A histidine at the end of a helix lay at the centre of the site on this target, a bacterial YCII-related domain-containing protein. Its partner was a helical minibinder of 93 residues. Nothing was measured experimentally; all structures and effects on binding were computational predictions.

Target sequence: MPYAITFVDGPGTDREMKSSLRQIHVDYVTRNAGRIIASGGLFPDDDDFPNGGLIILDVESRAEAVDYIENDPFFLHGIFGAYTIQRWKKFVFDHRRVVG

Starting binder: MKFKEYLNELGKFSLKEVIKLEKQLKKLAKIMASNDSFSDAQKQQAKRQAKNAAKIRKKVASGELKNPDKLLMLIESFKLGAEVLKKKVKKKQ

In silico complex, binder last:
Amino acid sequence: MPYAITFVDGPGTDREMKSSLRQIHVDYVTRNAGRIIASGGLFPDDDDFPNGGLIILDVESRAEAVDYIENDPFFLHGIFGAYTIQRWKKFVFDHRRVVG
Amino acid sequence: MKFKEYLNELGKFSLKEVIKLEKQLKKLAKIMASNDSFSDAQKQQAKRQAKNAAKIRKKVASGELKNPDKLLMLIESFKLGAEVLKKKVKKKQ
């Protein structure tokens, strides 16, 4: 059963630092794409610079979800220090109702 | 070189590198913490980064973390992180 992970960057995040680490973060996500149902950046309503992320991760345990998010380069390099993890069940996906 | 010998040598190299990177990151975090030119967010990021390097070093030392692709990626990541902090510290000197 998938896990939904949400994180928000710490207040006053250094955008130059986050931008410098962006490619390593992208590489990490890309390497793990086979386990990711959906992922994306979170944005404030009035800002084009992302301040967090949302991931729907296809793993079988909370421990696997913790391992994934705590090895994200943004976490390792302190861009965010907290996250939430909850079990997630697909109901509507890609504009379609999923049966089961 | 036999595959078993390769894995053993990669483990020794990885631990040595993570120990070095942990020391660098801790030193940089201390320098930033004592310099009011850095924001609280910058100080906290450096502190979390050093703490996470220490956690990784412990996992490598215990054998909990030994996957070669993971180790190499982590080491490259921490090398880049240390270089970014070094540049910021140099700018403020």
């Amino acid at each position: 059963m998938p896990y939904a992970i949400t994180f928000v960057d710490g207040p006053g995040t250094d955008r130059e630092m986050k931008s410098s680490l962006r490619q390593i973060h992208v590489d990490y996500v890309t390497r793990n794409a086979g386990r990711i149902i959906a992922s994306g950046g979170l944005f404030p309503d009035d800002d084009d610079f992302p301040n967090g992320g949302l991931i729907i991760l296809d793993v079988e345990s909370r421990a696997e979800a913790v391992d994934y998010i705590e090895n994200d380069p943004f976490f390792l390099h302190g861009i965010f220090g907290a996250y939430t993890i909850q079990r997630w069940k697909k109901f509507v996906f890609d504009h379609r109702r999923v049966v089961g | 070189m036999k595959f078993k010998e390769y894995l053993n040598e990669l483990g020794k190299f990885s631990l040595k590198e993570v120990i070095k990177l942990e020391k660098q990151l801790k030193k940089l975090a201390k320098i930033m913490a004592s310099n009011d030119s850095f924001s609280d967010a910058q100080k906290q990021q450096a502190k979390r980064q050093a703490k996470n390097a220490a956690k990784i070093r412990k996992k490598v030392a215990s054998g909990e973390l030994k996957n070669p692709d993971k180790l190499l990626m982590l080491i490259e990541s921490f090398k880049l992180g240390a270089e970014v902090l070094k540049k910021k510290v140099k700018k403020k000197q």

That histidine, target H77, met binder Q49 from helix 2 and binder S77 and F78 from helix 3. Helix 3 continued across the target's nonpolar I24, L21 and M17 to its acidic D14 and E16. Each design was made from the reference, the best binder so far, initially the starting sequence.

## Design 1: L80S and K88W

L80S with K88W seemed to diminish predicted affinity. On helix 3, binder L80 had rested against target L21 and I24, while K88 formed salt bridges with target D14 and E16. The variant could not be placed reliably, but serine offers little nonpolar surface and tryptophan no charge, so either mutation may have hurt.

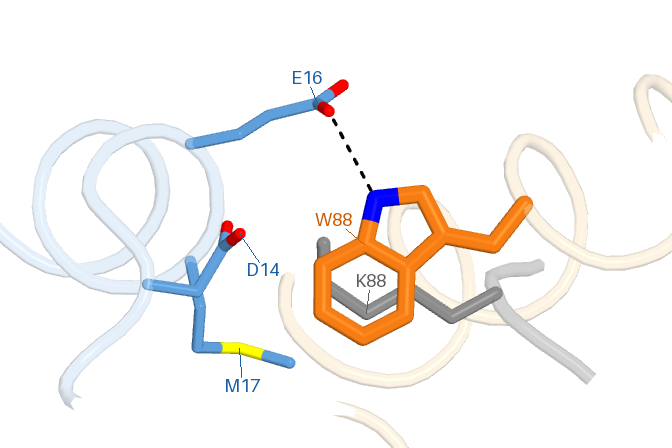
K88W, with the old side chain in gray, the new one in orange, and target D14, E16 and M17 in blue. The close-ups each come from a single predicted structure, whose polar contacts are dashed; some don't hold up in repeat predictions, and the text doesn't count them.

## Design 2: L74N and L85G

Versus the reference, L74N with L85G was predicted to bind far worse. Binder L74 had only grazed target N71 and L76, whereas L85 lay against target M17. No dependable complex emerged. Glycine probably sacrificed the methionine contact and may have loosened helix 3.

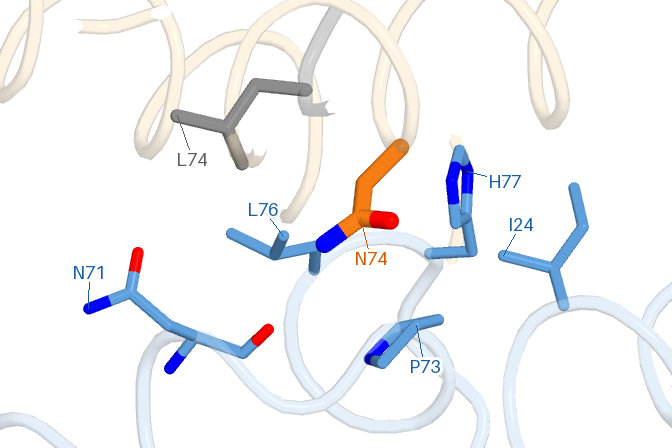
L74N laid onto the reference pose, near target N71, P73, L76 and H77.

## Design 3: F78D and L80A

Under F78D and L80A, computed affinity went down sharply. Binder F78 had covered target L76 and H77, and L80 target L21 and I24. The new arrangement was uncertain; burying a carboxylate and shortening the leucine were both plausible costs.

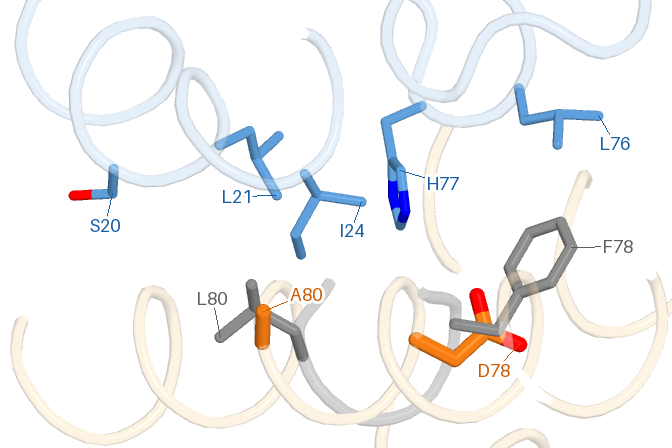
L80A and F78D beside target L21, I24, L76 and H77.

## Design 4: E83D and K91R

E83D with K91R seemed to enhance predicted affinity, and both were carried forward. Neither helix 3 position had held a steady target contact. Binder D83 still had none, but R91 formed a salt bridge with target E16, perhaps aided by arginine's reach and broad charged group. Contacts also changed elsewhere, including a new hydrogen bond from binder Q45 to the target H77 backbone, so neither mutation could take sole credit.

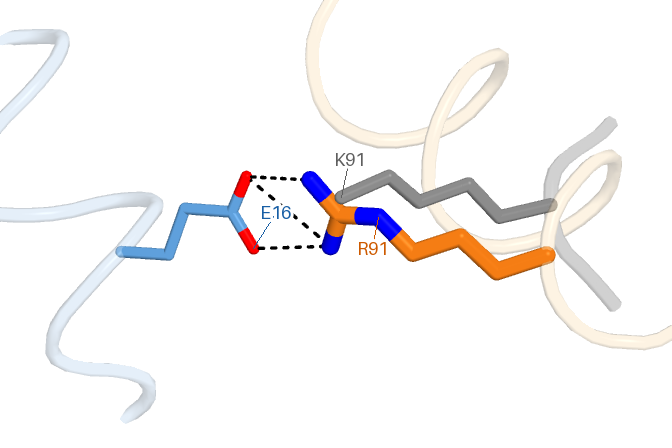
K91R beside target E16.

## Design 5: M73A, S77Y and F78S

Versus the new reference, M73A, S77Y and F78S together bound worse in the model. Binder A73 lost the methionine's packing against target I24 and Y28, and S78 merely brushed target L76 and H77. In a shifted pose, binder Y77 lay against target I24, Y28, R31 and P73 and hydrogen-bonded to D27 and R31. These gains apparently failed to repay the removal of two large nonpolar side chains.

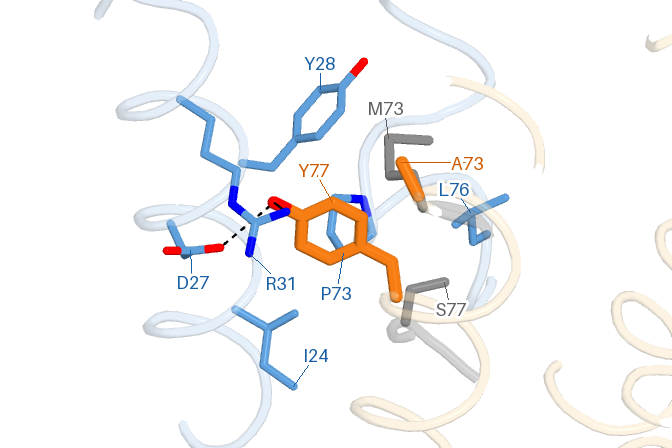
S77Y and M73A near target I24, D27, Y28 and R31, with the old binder laid onto the new pose.

## Design 6: L74R and R91F

Under L74R and R91F, expected affinity fell steeply. Binder L74 had lightly touched target L76, and R91 had paired with target E16. The binding geometry was unresolved, but phenylalanine cannot form that salt bridge, and arginine may have been hard to accommodate in the leucine's place.

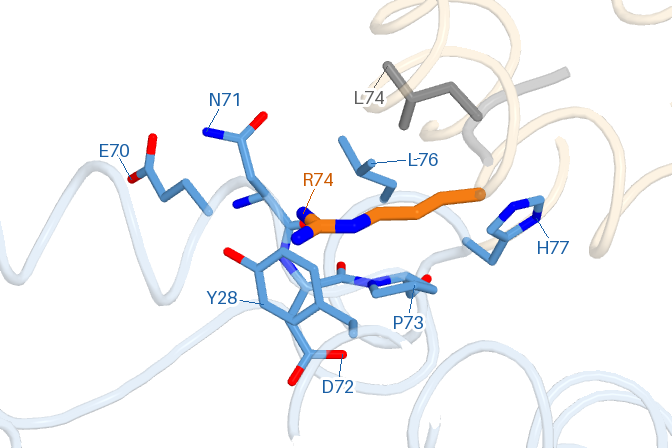
L74R laid onto the reference pose, near target Y28, N71, P73 and L76.

## Design 7: N52Q and F78N

N52Q with F78N appeared to diminish modelled affinity greatly. Binder N52, on helix 2, had hydrogen-bonded to the target L76 backbone, while F78 leaned on target H77. No trustworthy pose resulted. Glutamine's extra methylene may have misaligned the bond, and asparagine could hardly replace an aromatic face.

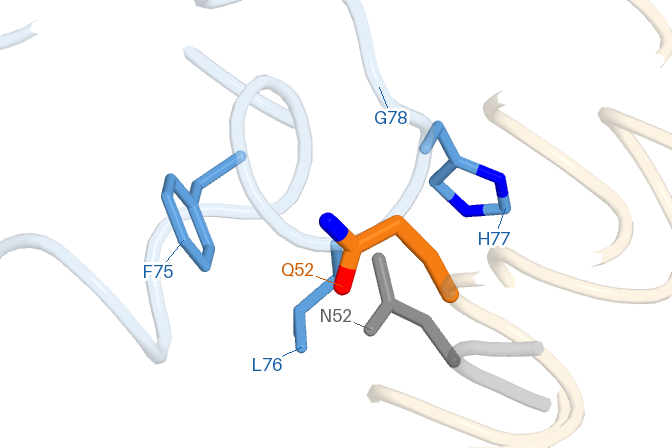
N52Q beside target F75, L76, H77 and G78.

## Design 8: A41S, F78L and K88F

Against the reference, A41S, F78L and K88F were predicted to bind far worse. Binder A41 had touched target G12, F78 target H77, and K88 the target's acidic pair. Phenylalanine removed the lysine's charge, and leucine may have fitted the histidine poorly, but without a reliable structure these remained conjectures.

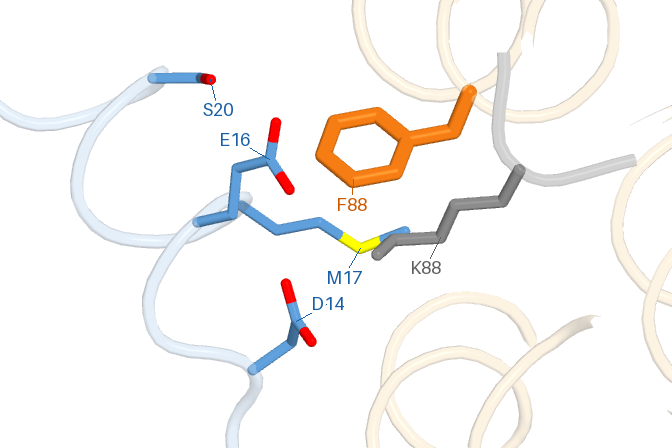
K88F near target D14, E16, M17 and S20.

## Design 9: Q45H and K88M

With Q45H and K88M, computed affinity dropped markedly. Binder Q45 had contacted target M17 and G78 and bonded to the H77 backbone. The variant found no clear placement. A rigid histidine might have missed that bond, while methionine kept roughly the shape of binder K88 without the charge that suited target D14 and E16.

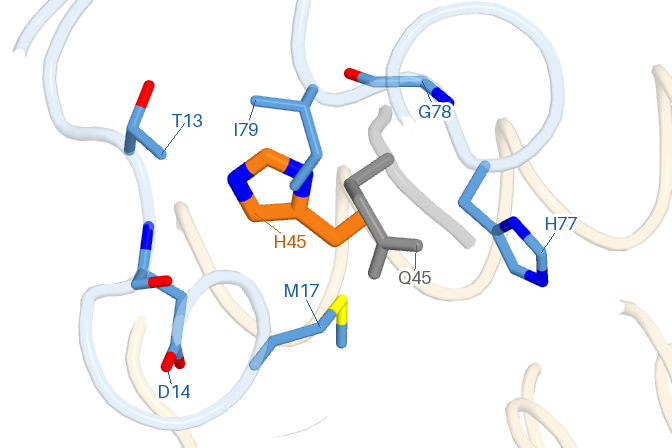
Q45H among target D14, M17, H77 and G78.

## Design 10: Q49N and F78Q

Q49N with F78Q seemed to weaken predicted binding severely. Both original residues had packed against target H77, and binder Q49 also hydrogen-bonded to it. Shortening one and making the other polar probably left the histidine poorly enclosed, although the modelled complex was too uncertain to confirm this.

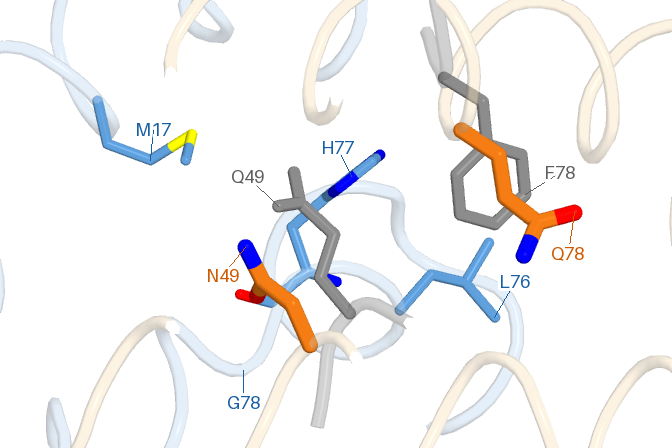
Q49N and F78Q around target M17, L76, H77 and G78.

## Design 11: Q45I and R48G

Versus the reference, Q45I with R48G was computed to bind much worse. Both helix 2 residues had rested on target G78. No convincing pose remained. Isoleucine could not supply glutamine's hydrogen bond to the target H77 backbone, and glycine may have cost both packing and helical stability.

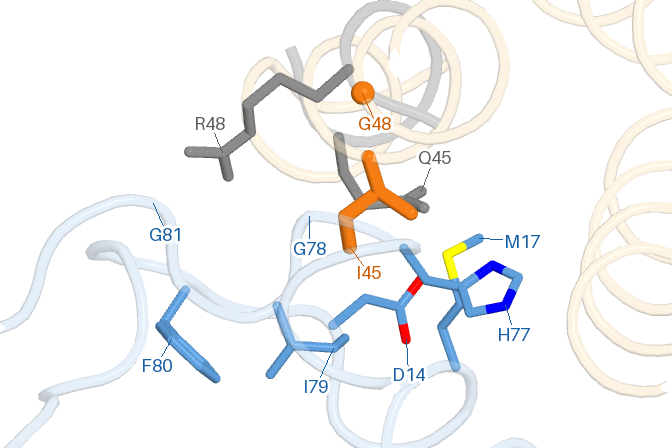
Q45I and R48G near target D14, H77, G78 and F80.

## Design 12: G81D and K88E

Under G81D and K88E, predicted affinity went far down. Binder G81 had sat just within reach of target M17, L21 and H77, where aspartate was likely to be crowded and poorly solvated. Glutamate in place of binder K88 presumably repelled target D14 and E16. The variant's orientation stayed doubtful.

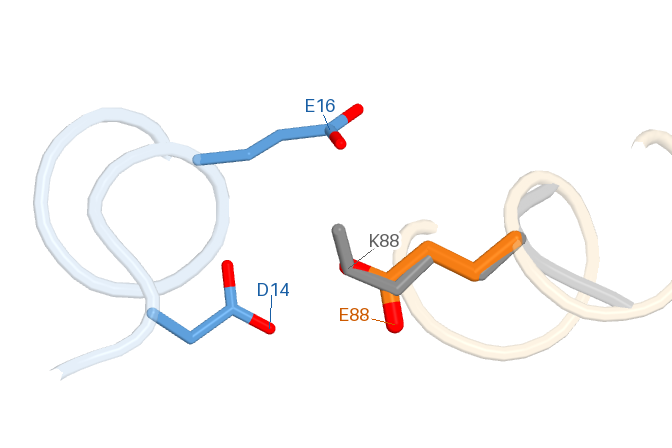
K88E laid onto the reference pose, beside target D14 and E16.

## Design 13: F78Y and L85A

F78Y with L85A appeared to diminish computed affinity greatly. The mutations added a hydroxyl where the binder had met target H77 and trimmed the side chain that had met target M17. With no credible complex to inspect, either a buried polar group or lost packing could have been responsible.

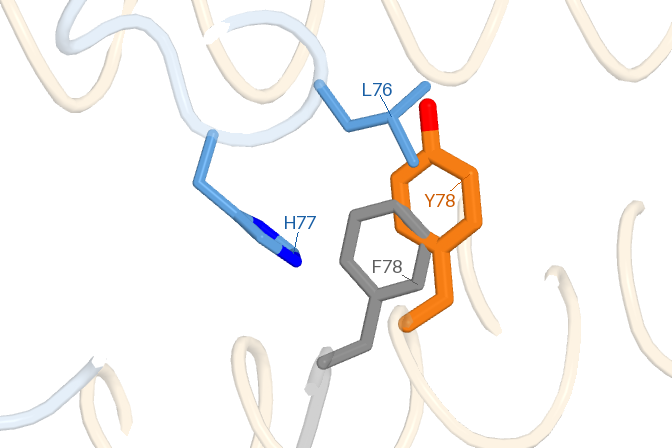
F78Y beside target L76 and H77.

## Design 14: L10V and Q49I

Versus the reference, L10V with Q49I was predicted to bind far better, and both were kept. Binder position 10, on helix 1, had no steady target contact before or after. Binder I49 still packed against target H77 but gave up glutamine's hydrogen bond, and binder R48 gained bonds to the backbone of target F75 and F80. The histidine may have preferred a nonpolar neighbour, although an indirect effect of L10V could not be excluded.

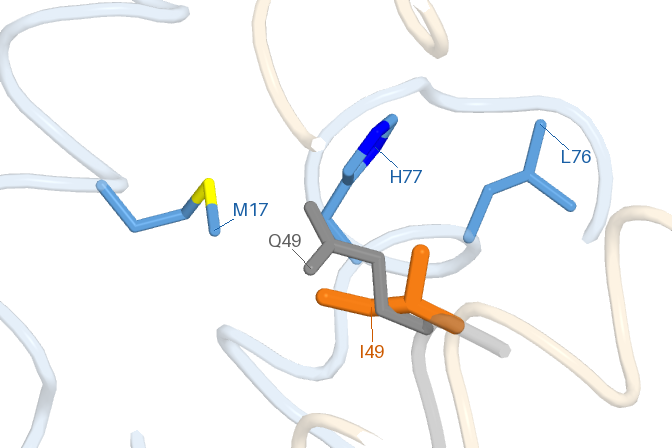
Q49I beside target M17, L76 and H77.

## Design 15: Q45N and L85F

Under Q45N and L85F, modelled affinity went down. Binder N45 kept the bond to the target H77 backbone but lost glutamine's contact with target D14, while F85 met target M17 as leucine had. Binder R48 lost its new backbone bonds, suggesting that helix 2 was less well seated.

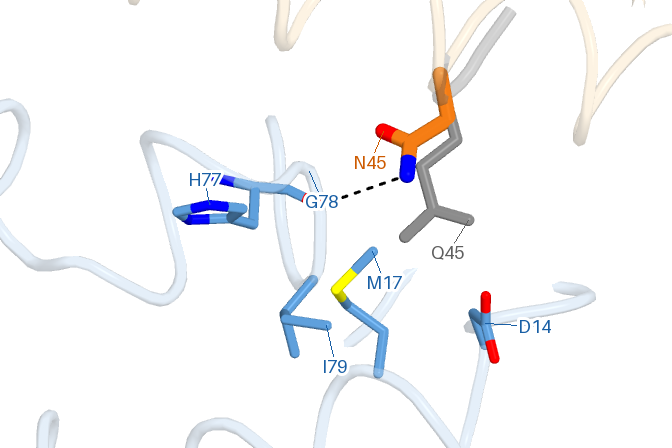
Q45N among target D14, M17, H77 and G78.

## Design 16: K70L, S77A and L80I

K70L, S77A and L80I seemed to enhance predicted affinity and were retained. Binder K70 had only skimmed target R31, whereas L70 packed against target Y28. Binder A77 lost serine's contact with target I24 but kept that with P73 and its own backbone bond to H77. Binder I80 reached target S20 as well as L21 and I24. A better nonpolar fit along helix 3 was a plausible joint explanation.

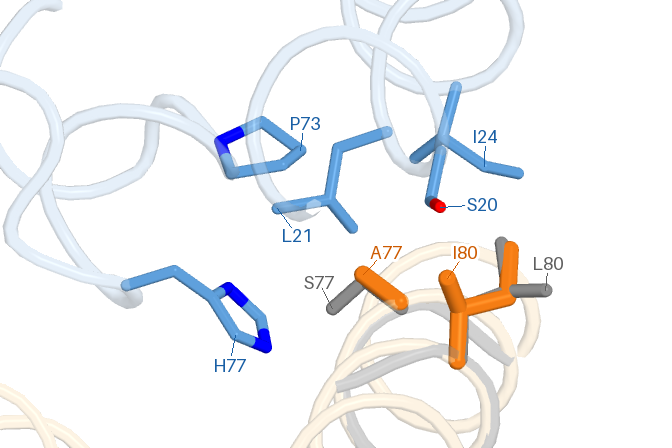
S77A and L80I beside target S20, L21, I24, P73 and H77.

## What the predictions favored

Design 16 was the best overall, with predicted binding far better than at the start. It carried L10V, Q49I, K70L, S77A, L80I, E83D and K91R.

Final binder: MKFKEYLNEVGKFSLKEVIKLEKQLKKLAKIMASNDSFSDAQKQQAKRIAKNAAKIRKKVASGELKNPDLLLMLIEAFKIGADVLKKKVKRKQ

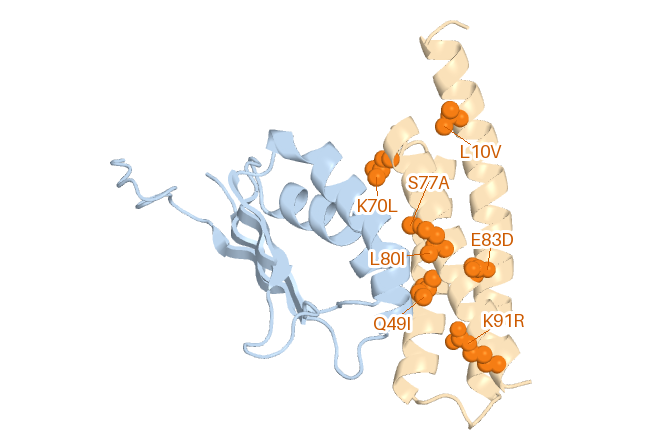
The final complex, with the target in pale blue, the binder in pale orange and side chains that differ from the start as orange spheres.

Because mutations always came in groups, preferences at single positions remained inferences. The predictions favored enclosing target H77 with nonpolar side chains, isoleucine at binder position 49 and phenylalanine at 78, with a small alanine at 77. Beside them, polar binder Q45, R48 and N52 supplied hydrogen bonds to the target backbone. Binder L70, M73, I80, V84 and L85 formed a hydrophobic strip running from target Y28 to M17, and cationic binder K88 and R91 complemented the acidic patch of target D14 and E16.

Every design that replaced binder Q45, F78, L85 or K88 fared worse, even with similar side chains, as did both that made binder L74 polar. The predictions thus favored keeping those residues and avoiding new glycines in the interface helices, carboxylates on the hydrophobic strip, and any loss of positive charge opposite the acidic patch.